A minibinder against a RelE/ParE family toxin

The starting design is a helical minibinder of 84 residues. It lays its first helix along a helix of the target, a RelE/ParE family toxin of a type II toxin-antitoxin system from Chitinophagaceae, while its second helix meets the adjoining target loop. All structures and effects described here are computed predictions, plausible but untested by experiment.

Target sequence: MVKGPVKVIIADKAKRALKDAYEHIKKDSVKSAEKVRDKLLASIKALAINPHFYPPDKYRQQNDGSYRAYELLKYRITYHVSEDQVTVIRVRHTKMDPLVY

Starting binder sequence: LSKEVTAESLIEFLFIVADRVENGDFRDVSNRELRDKLSMIFSGLDELRKSEGDTHALERASEAFDSNGNFDLDGFRRYVRRLQ

Predicted starting complex, target first:
Amino acid sequence: MVKGPVKVIIADKAKRALKDAYEHIKKDSVKSAEKVRDKLLASIKALAINPHFYPPDKYRQQNDGSYRAYELLKYRITYHVSEDQVTVIRVRHTKMDPLVY
Amino acid sequence: LSKEVTAESLIEFLFIVADRVENGDFRDVSNRELRDKLSMIFSGLDELRKSEGDTHALERASEAFDSNGNFDLDGFRRYVRRLQ
Repeated sequence: MVKGPVKVIIADKAKRALKDAYEHIKKDSVKSAEKVRDKLLASIKALAINPHFYPPDKYRQQNDGSYRAYELLKYRITYHVSEDQVTVIRVRHTKMDPLVY
Repeated sequence: LSKEVTAESLIEFLFIVADRVENGDFRDVSNRELRDKLSMIFSGLDELRKSEGDTHALERASEAFDSNGNFDLDGFRRYVRRLQ
């Protein structure tokens, strides 16, 4: 059964990473920065409708399937699904090595 | 930054899905699984626009695939454009 949208929270570290990405790209092109920002946000907002759209995070130790991740536009987005919300916990440019949480 | 999902943001997300299909990002996901994922998105879009019926959401998700089971990329993108 489909429930209404779940709450989506973007953790402060992920918010700062999104802002940093926008400001970095804007140095070359405002239009490109806006496109990347809007696409990343649209992918995050869609988690309110389908929190399990993306697979479990393969880099997360002891993961019961609630930590999930995907890559979009050269950014890896990691989020956590709980009973009543989704929390985006990390946004990272893919040129950095994966981290163990 | 607004975190609230809207009909507009879901429509943008559908274009993102089409781009990812084109890039081969779902090559390890069965057509049934991708259809079910998309059906939830279409159902959410209907709810946000106060449209009828999640029975239509499954049919719309199924119509993204042709009779051979291949994702109809051009047809899907044309349909999503009309939702804008």

On the binder's first helix, L10 rests against target A46 and I49, F13 sits among target S43, A46, F53 and Y54, and I16 reaches target K39 and L72. Binder V17, F26, K37 and I41 gather around target F53. Every substitution below is in the binder, and each mutant is built on and compared with the template, the best design so far.

The first mutant, L1Q+R20Q, is predicted to be helpful. Like the arginine, Q20 hydrogen bonds to the backbone of target E71, but it trades contact with target L72 for packing and a hydrogen bond with Y54. Binder F26 also reaches that tyrosine, while D19 loses its salt bridge to target K39. Position 1 has little contact either way, so Q20 is the likelier contributor, though it is not tested alone. This mutant becomes the template.

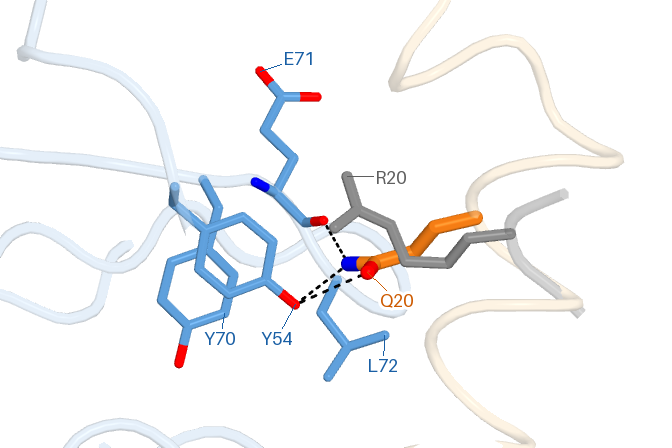
R20Q beside target Y54, E71 and L72, with the old side chain gray, the new one orange and target residues blue. Each close-up shows one of several predicted models, with close polar atoms joined by dashes; the text goes by what most predictions agree on, which may be fewer bonds.

Q20L+G44W is predicted to be very harmful, and the binder can no longer be placed reliably. Leucine cannot make the glutamine's hydrogen bonds to target Y54 and E71, and tryptophan may be too bulky where glycine just grazed target I49.

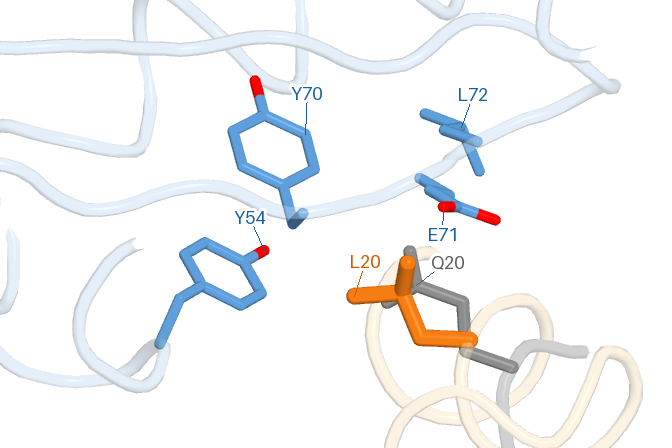
Q20L with target Y54, Y70, E71 and L72.

For Q20Y+K37L, the prediction is again great harm, with no dependable binding position. In the template, K37 hydrogen bonds to the backbone of target H52 and F53, which a leucine side chain cannot do. Tyrosine may also fit poorly in the glutamine's place beside target Y54.

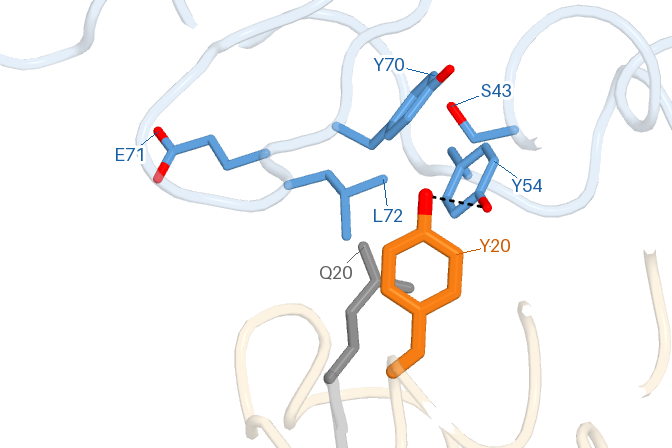
Q20Y near target S43, Y54 and E71.

L10M+L34V is also expected to be very harmful, leaving the placement uncertain. Longer, more flexible methionine may fit target A46 and I49 less neatly than leucine. L34 only skims target F53, but valine, a poorer helix former, could disturb the binder itself.

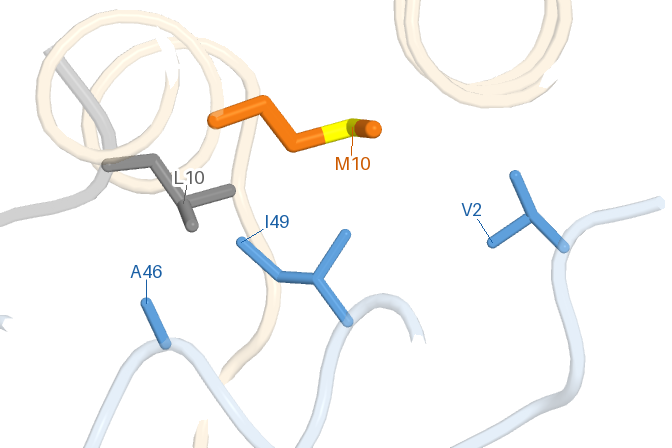
L10M facing target V2, A46 and I49.

Severe harm is predicted for F13Y+I16N, which finds no convincing position on the target. Both substitutions add polarity to nonpolar contacts: a hydroxyl on the ring beside target A46 and F53, and an amide where isoleucine met target K39 and L72. Burying such groups without partners is generally costly.

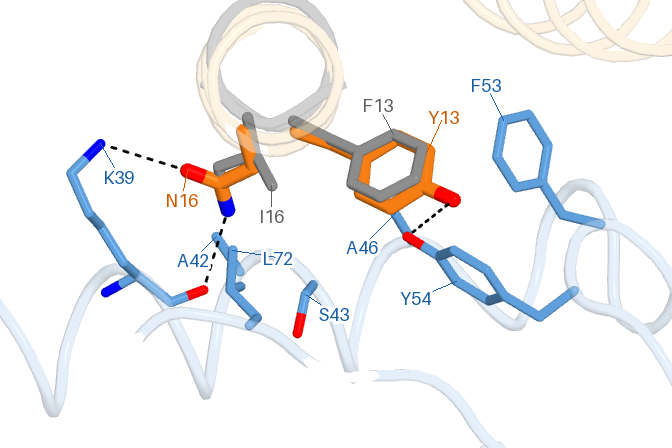
F13Y+I16N among target K39, S43, A46, F53, Y54 and L72.

F13L+I41V is predicted to be strongly harmful. L13 touches target A46 and I49 but gives up the ring's contacts with S43, F53 and Y54, while V41 loses target I49 and hardly reaches F53. The binder shifts, perhaps because the smaller side chains no longer fill the interface.

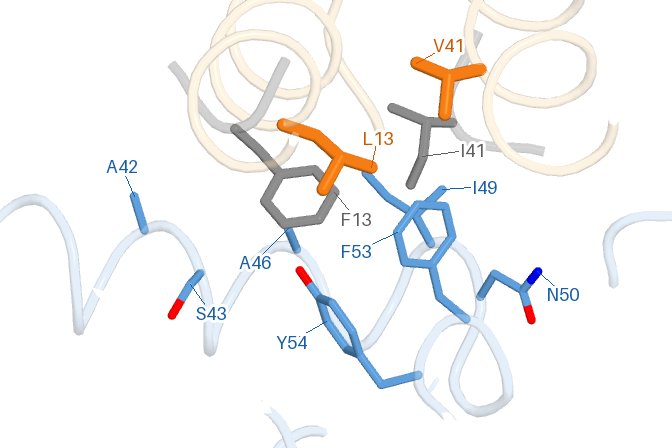
F13L+I41V with target S43, A46, I49, F53 and Y54.

K3L+V17M comes out as helpful in the prediction. Where K3 only brushed target K45, L3 lies against target V8, I10 and K45, and its backbone hydrogen bonds to that of V8. A nonpolar side chain plausibly suits this strand edge better than a lysine near another lysine. M17 keeps the valine's contact with target F53 and may fit it better. Both substitutions pass into the new template.

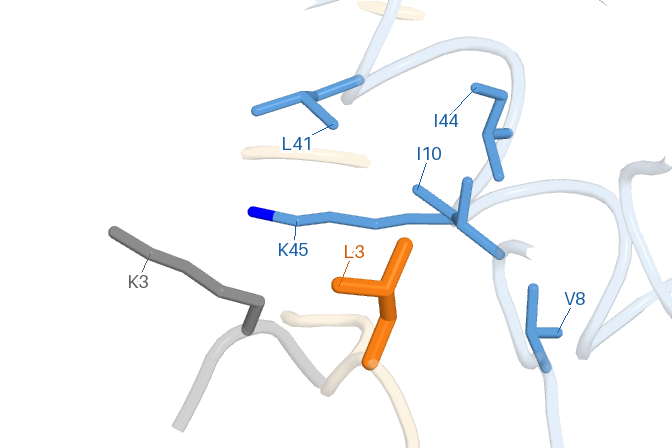
K3L beside target V8, I10 and K45, with the old binder laid onto the new pose.

E12Q+K37A is predicted to be harmful. Q12 still touches target A42, and A37 still touches target F53, but the lysine's hydrogen bonds to the H52 and F53 backbone are gone. Binder L3 and V5 also lose some packing, suggesting that the effect spreads along the interface.

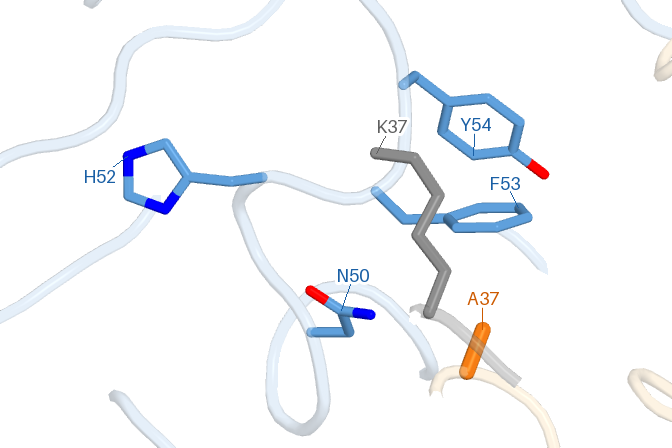
K37A beside target N50, H52, F53 and Y54.

The prediction for F13I+F26V is a very harmful one, with no trustworthy binding arrangement. Both phenylalanines touched target F53 and Y54, and short branched side chains probably cannot cover that aromatic surface.

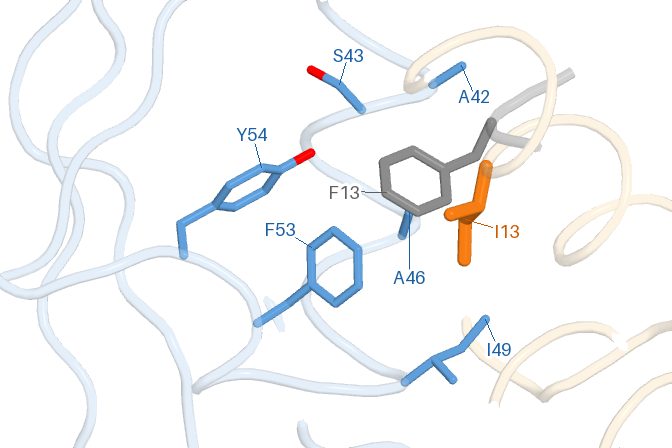
F13I among target S43, A46, F53 and Y54.

L3V+F26Y is expected to be harmful. V3 preserves the leucine's contacts, including the backbone hydrogen bond. Y26 keeps target F53 but loses Y54, as does binder F13, and Q20 no longer lies against it. This loosening around target Y54 may outweigh the new contacts of binder Q1 with target I10 and K15.

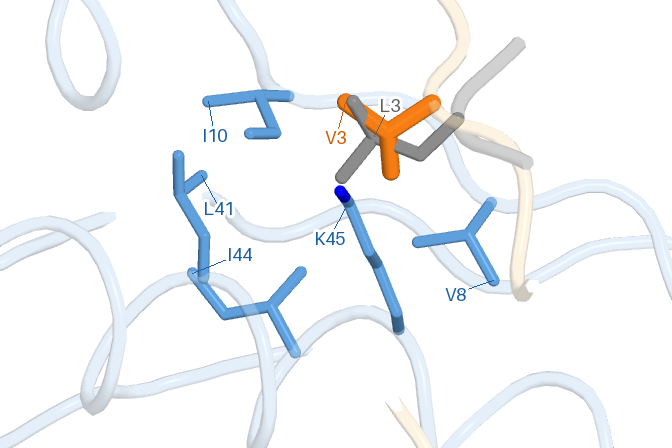
L3V next to target V8, I10 and K45.

Harm is likewise predicted for Q1V+Q20R. V1 gains a backbone hydrogen bond with target I10, and binder D19 regains its salt bridge to target K39. However, R20 keeps only the bond to target E71, and binder positions 13, 20 and 26 all lose target Y54. That tyrosine appears to matter more than the salt bridge.

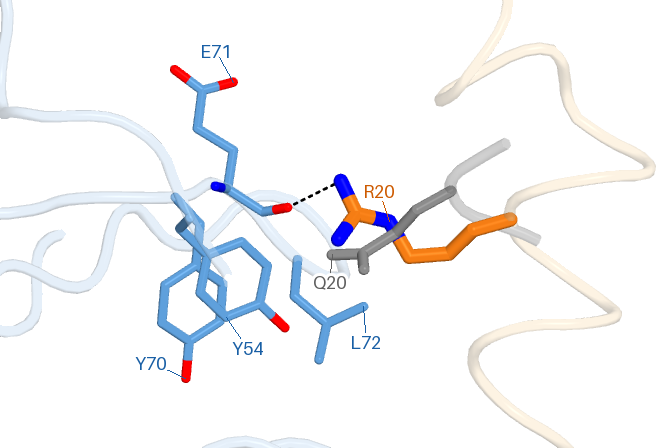
Q20R with target Y54, Y70, E71 and L72.

F13R+L38F is predicted to be very harmful, and its placement is unresolved. Arginine brings a charge into the largely nonpolar center of the interface, a likely penalty. Phenylalanine also adds bulk where L38 had only marginal contact with target F53.

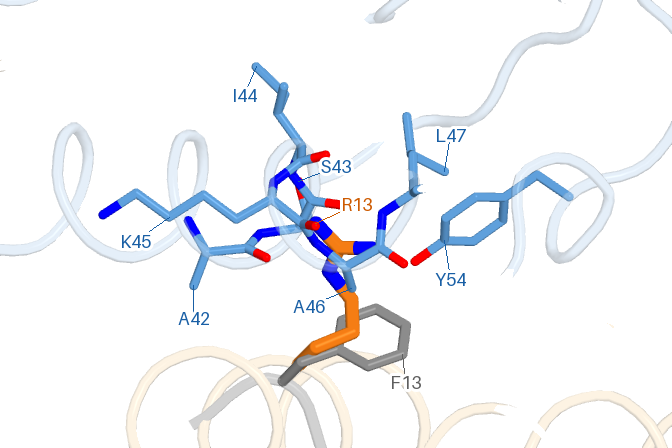
F13R near target S43, A46 and Y54, with the mutant laid onto the earlier design's pose.

M40Y+D74R is predicted to be harmless, with no clear gain, so the template stays. Tyrosine leans on target N50 as methionine did, and position 74 has no lasting target contact with either charge. Both sites seem tolerant of these changes.

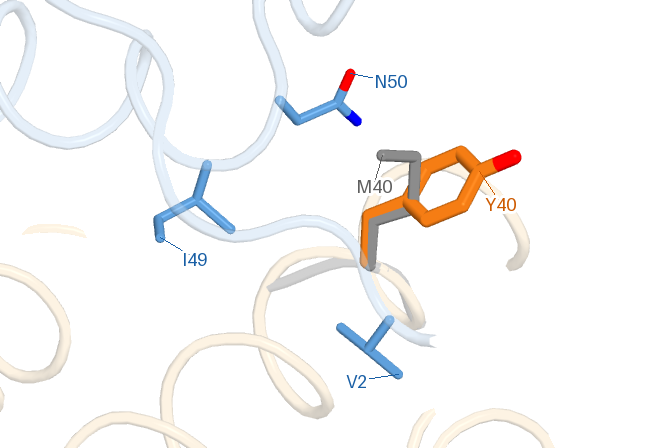
M40Y beside target V2, I49 and N50.

With F13L+I41L, the predicted effect is very harmful. L41 retains target I49 and F53, and L13 retains target S43, A46 and F53 but misses Y54. Binder I16 also loses target K39. These modest changes explain so large a drop only in part, and exact side-chain shape may matter.

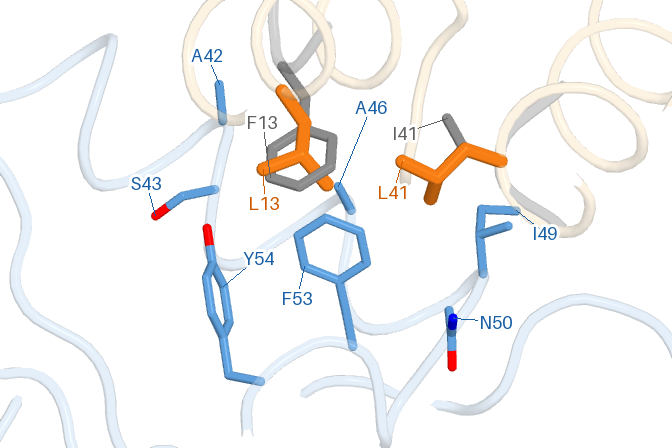
F13L+I41L among target S43, A46, I49, F53 and Y54.

M17V+Y79L is computed to be very harmful too, and the contacts do not explain why. Either residue at position 17 touches target F53, and neither at position 79 engages the target steadily. Methionine may fit better, or Y79 may support the binder's fold.

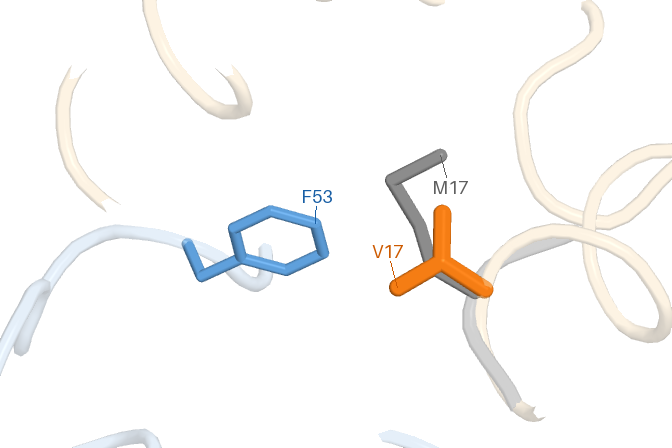
M17V beside target F53.

F13V+M40Q is predicted to be harmful. V13 reaches only target A42 and A46, leaving the aromatic pair, and binder Q20 loses its bond to target E71. Q40 adds a hydrogen bond to target N50, which might help explain why the harm is milder than in the other F13 mutants.

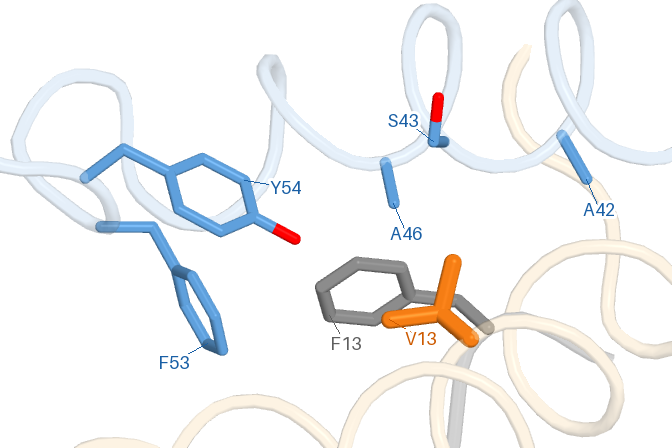
F13V with target A42, S43, A46, F53 and Y54.

A harmful effect is expected from V5F+I41L. F5 exchanges target A48 for target P5, and binder L41 loses target I49. Binder L3, L10 and Q20 lose contacts as well, so the larger ring may be nudging the binder out of place, although either substitution could be responsible.

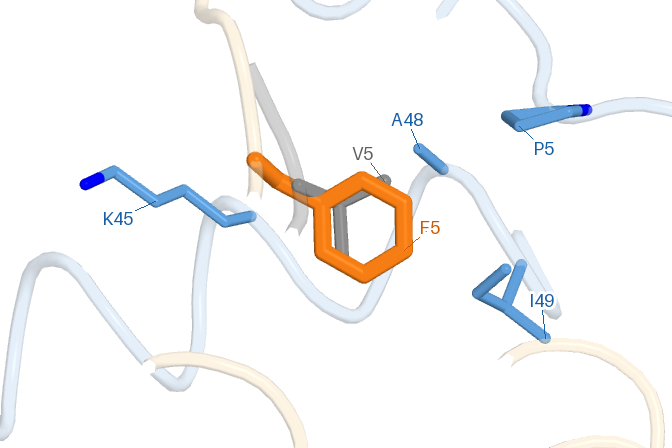
V5F among target P5, K45, A48 and I49.

Q20K+K37R is predicted to be harmful. K20 holds the backbone of target E71 but loses Y54, as do binder F13 and F26, echoing the mutant with arginine at position 20. R37 bonds to the backbone of target F53 but no longer to H52, so keeping the charge does not preserve all of the lysine's interactions.

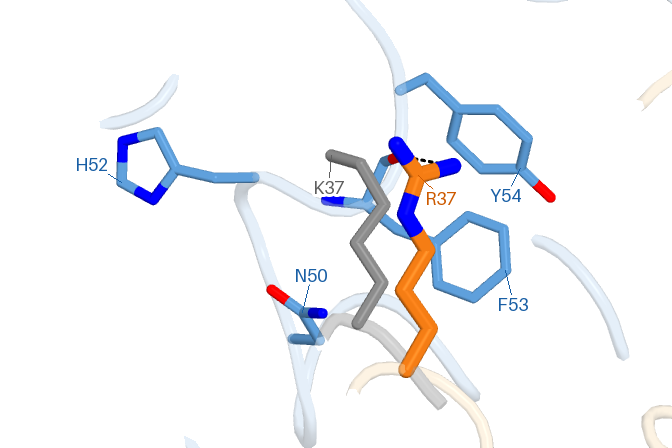
K37R beside target N50, H52, F53 and Y54.

The best design overall is the template carrying L1Q+K3L+V17M+R20Q. It is predicted to be far better than the start, and its interface is modelled with confidence.

Final binder sequence: QSLEVTAESLIEFLFIMADQVENGDFRDVSNRELRDKLSMIFSGLDELRKSEGDTHALERASEAFDSNGNFDLDGFRRYVRRLQ

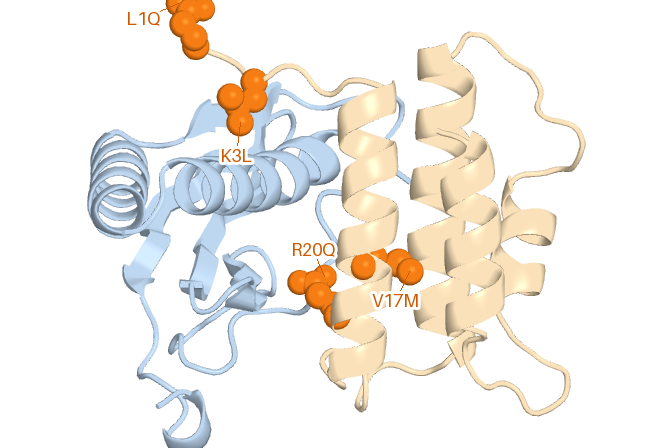
The whole final complex, with the target pale blue, the binder pale orange and side chains that differ from the start as orange spheres.

The predictions favor a binder that covers target A46, I49, F53 and Y54 with closely fitting nonpolar side chains. At the center is binder F13: every mutant replacing it fares worse, though each carries a second substitution. Around it, the favored binder residues are L10, I16, M17, F26 and I41, with a compact V5 against the target helix and a nonpolar L3 along the strand at target V8.

At the rim, they favor polar side chains of suitable reach: a neutral Q20 for target Y54 and the E71 backbone, and K37 for the backbone of target H52 and F53. Binder positions 40 and 74 appear more permissive. The changes to avoid, on these predictions, are shrinking the central side chains or making them polar, removing the rim's hydrogen bonds, and giving up contact with target Y54 for a peripheral salt bridge.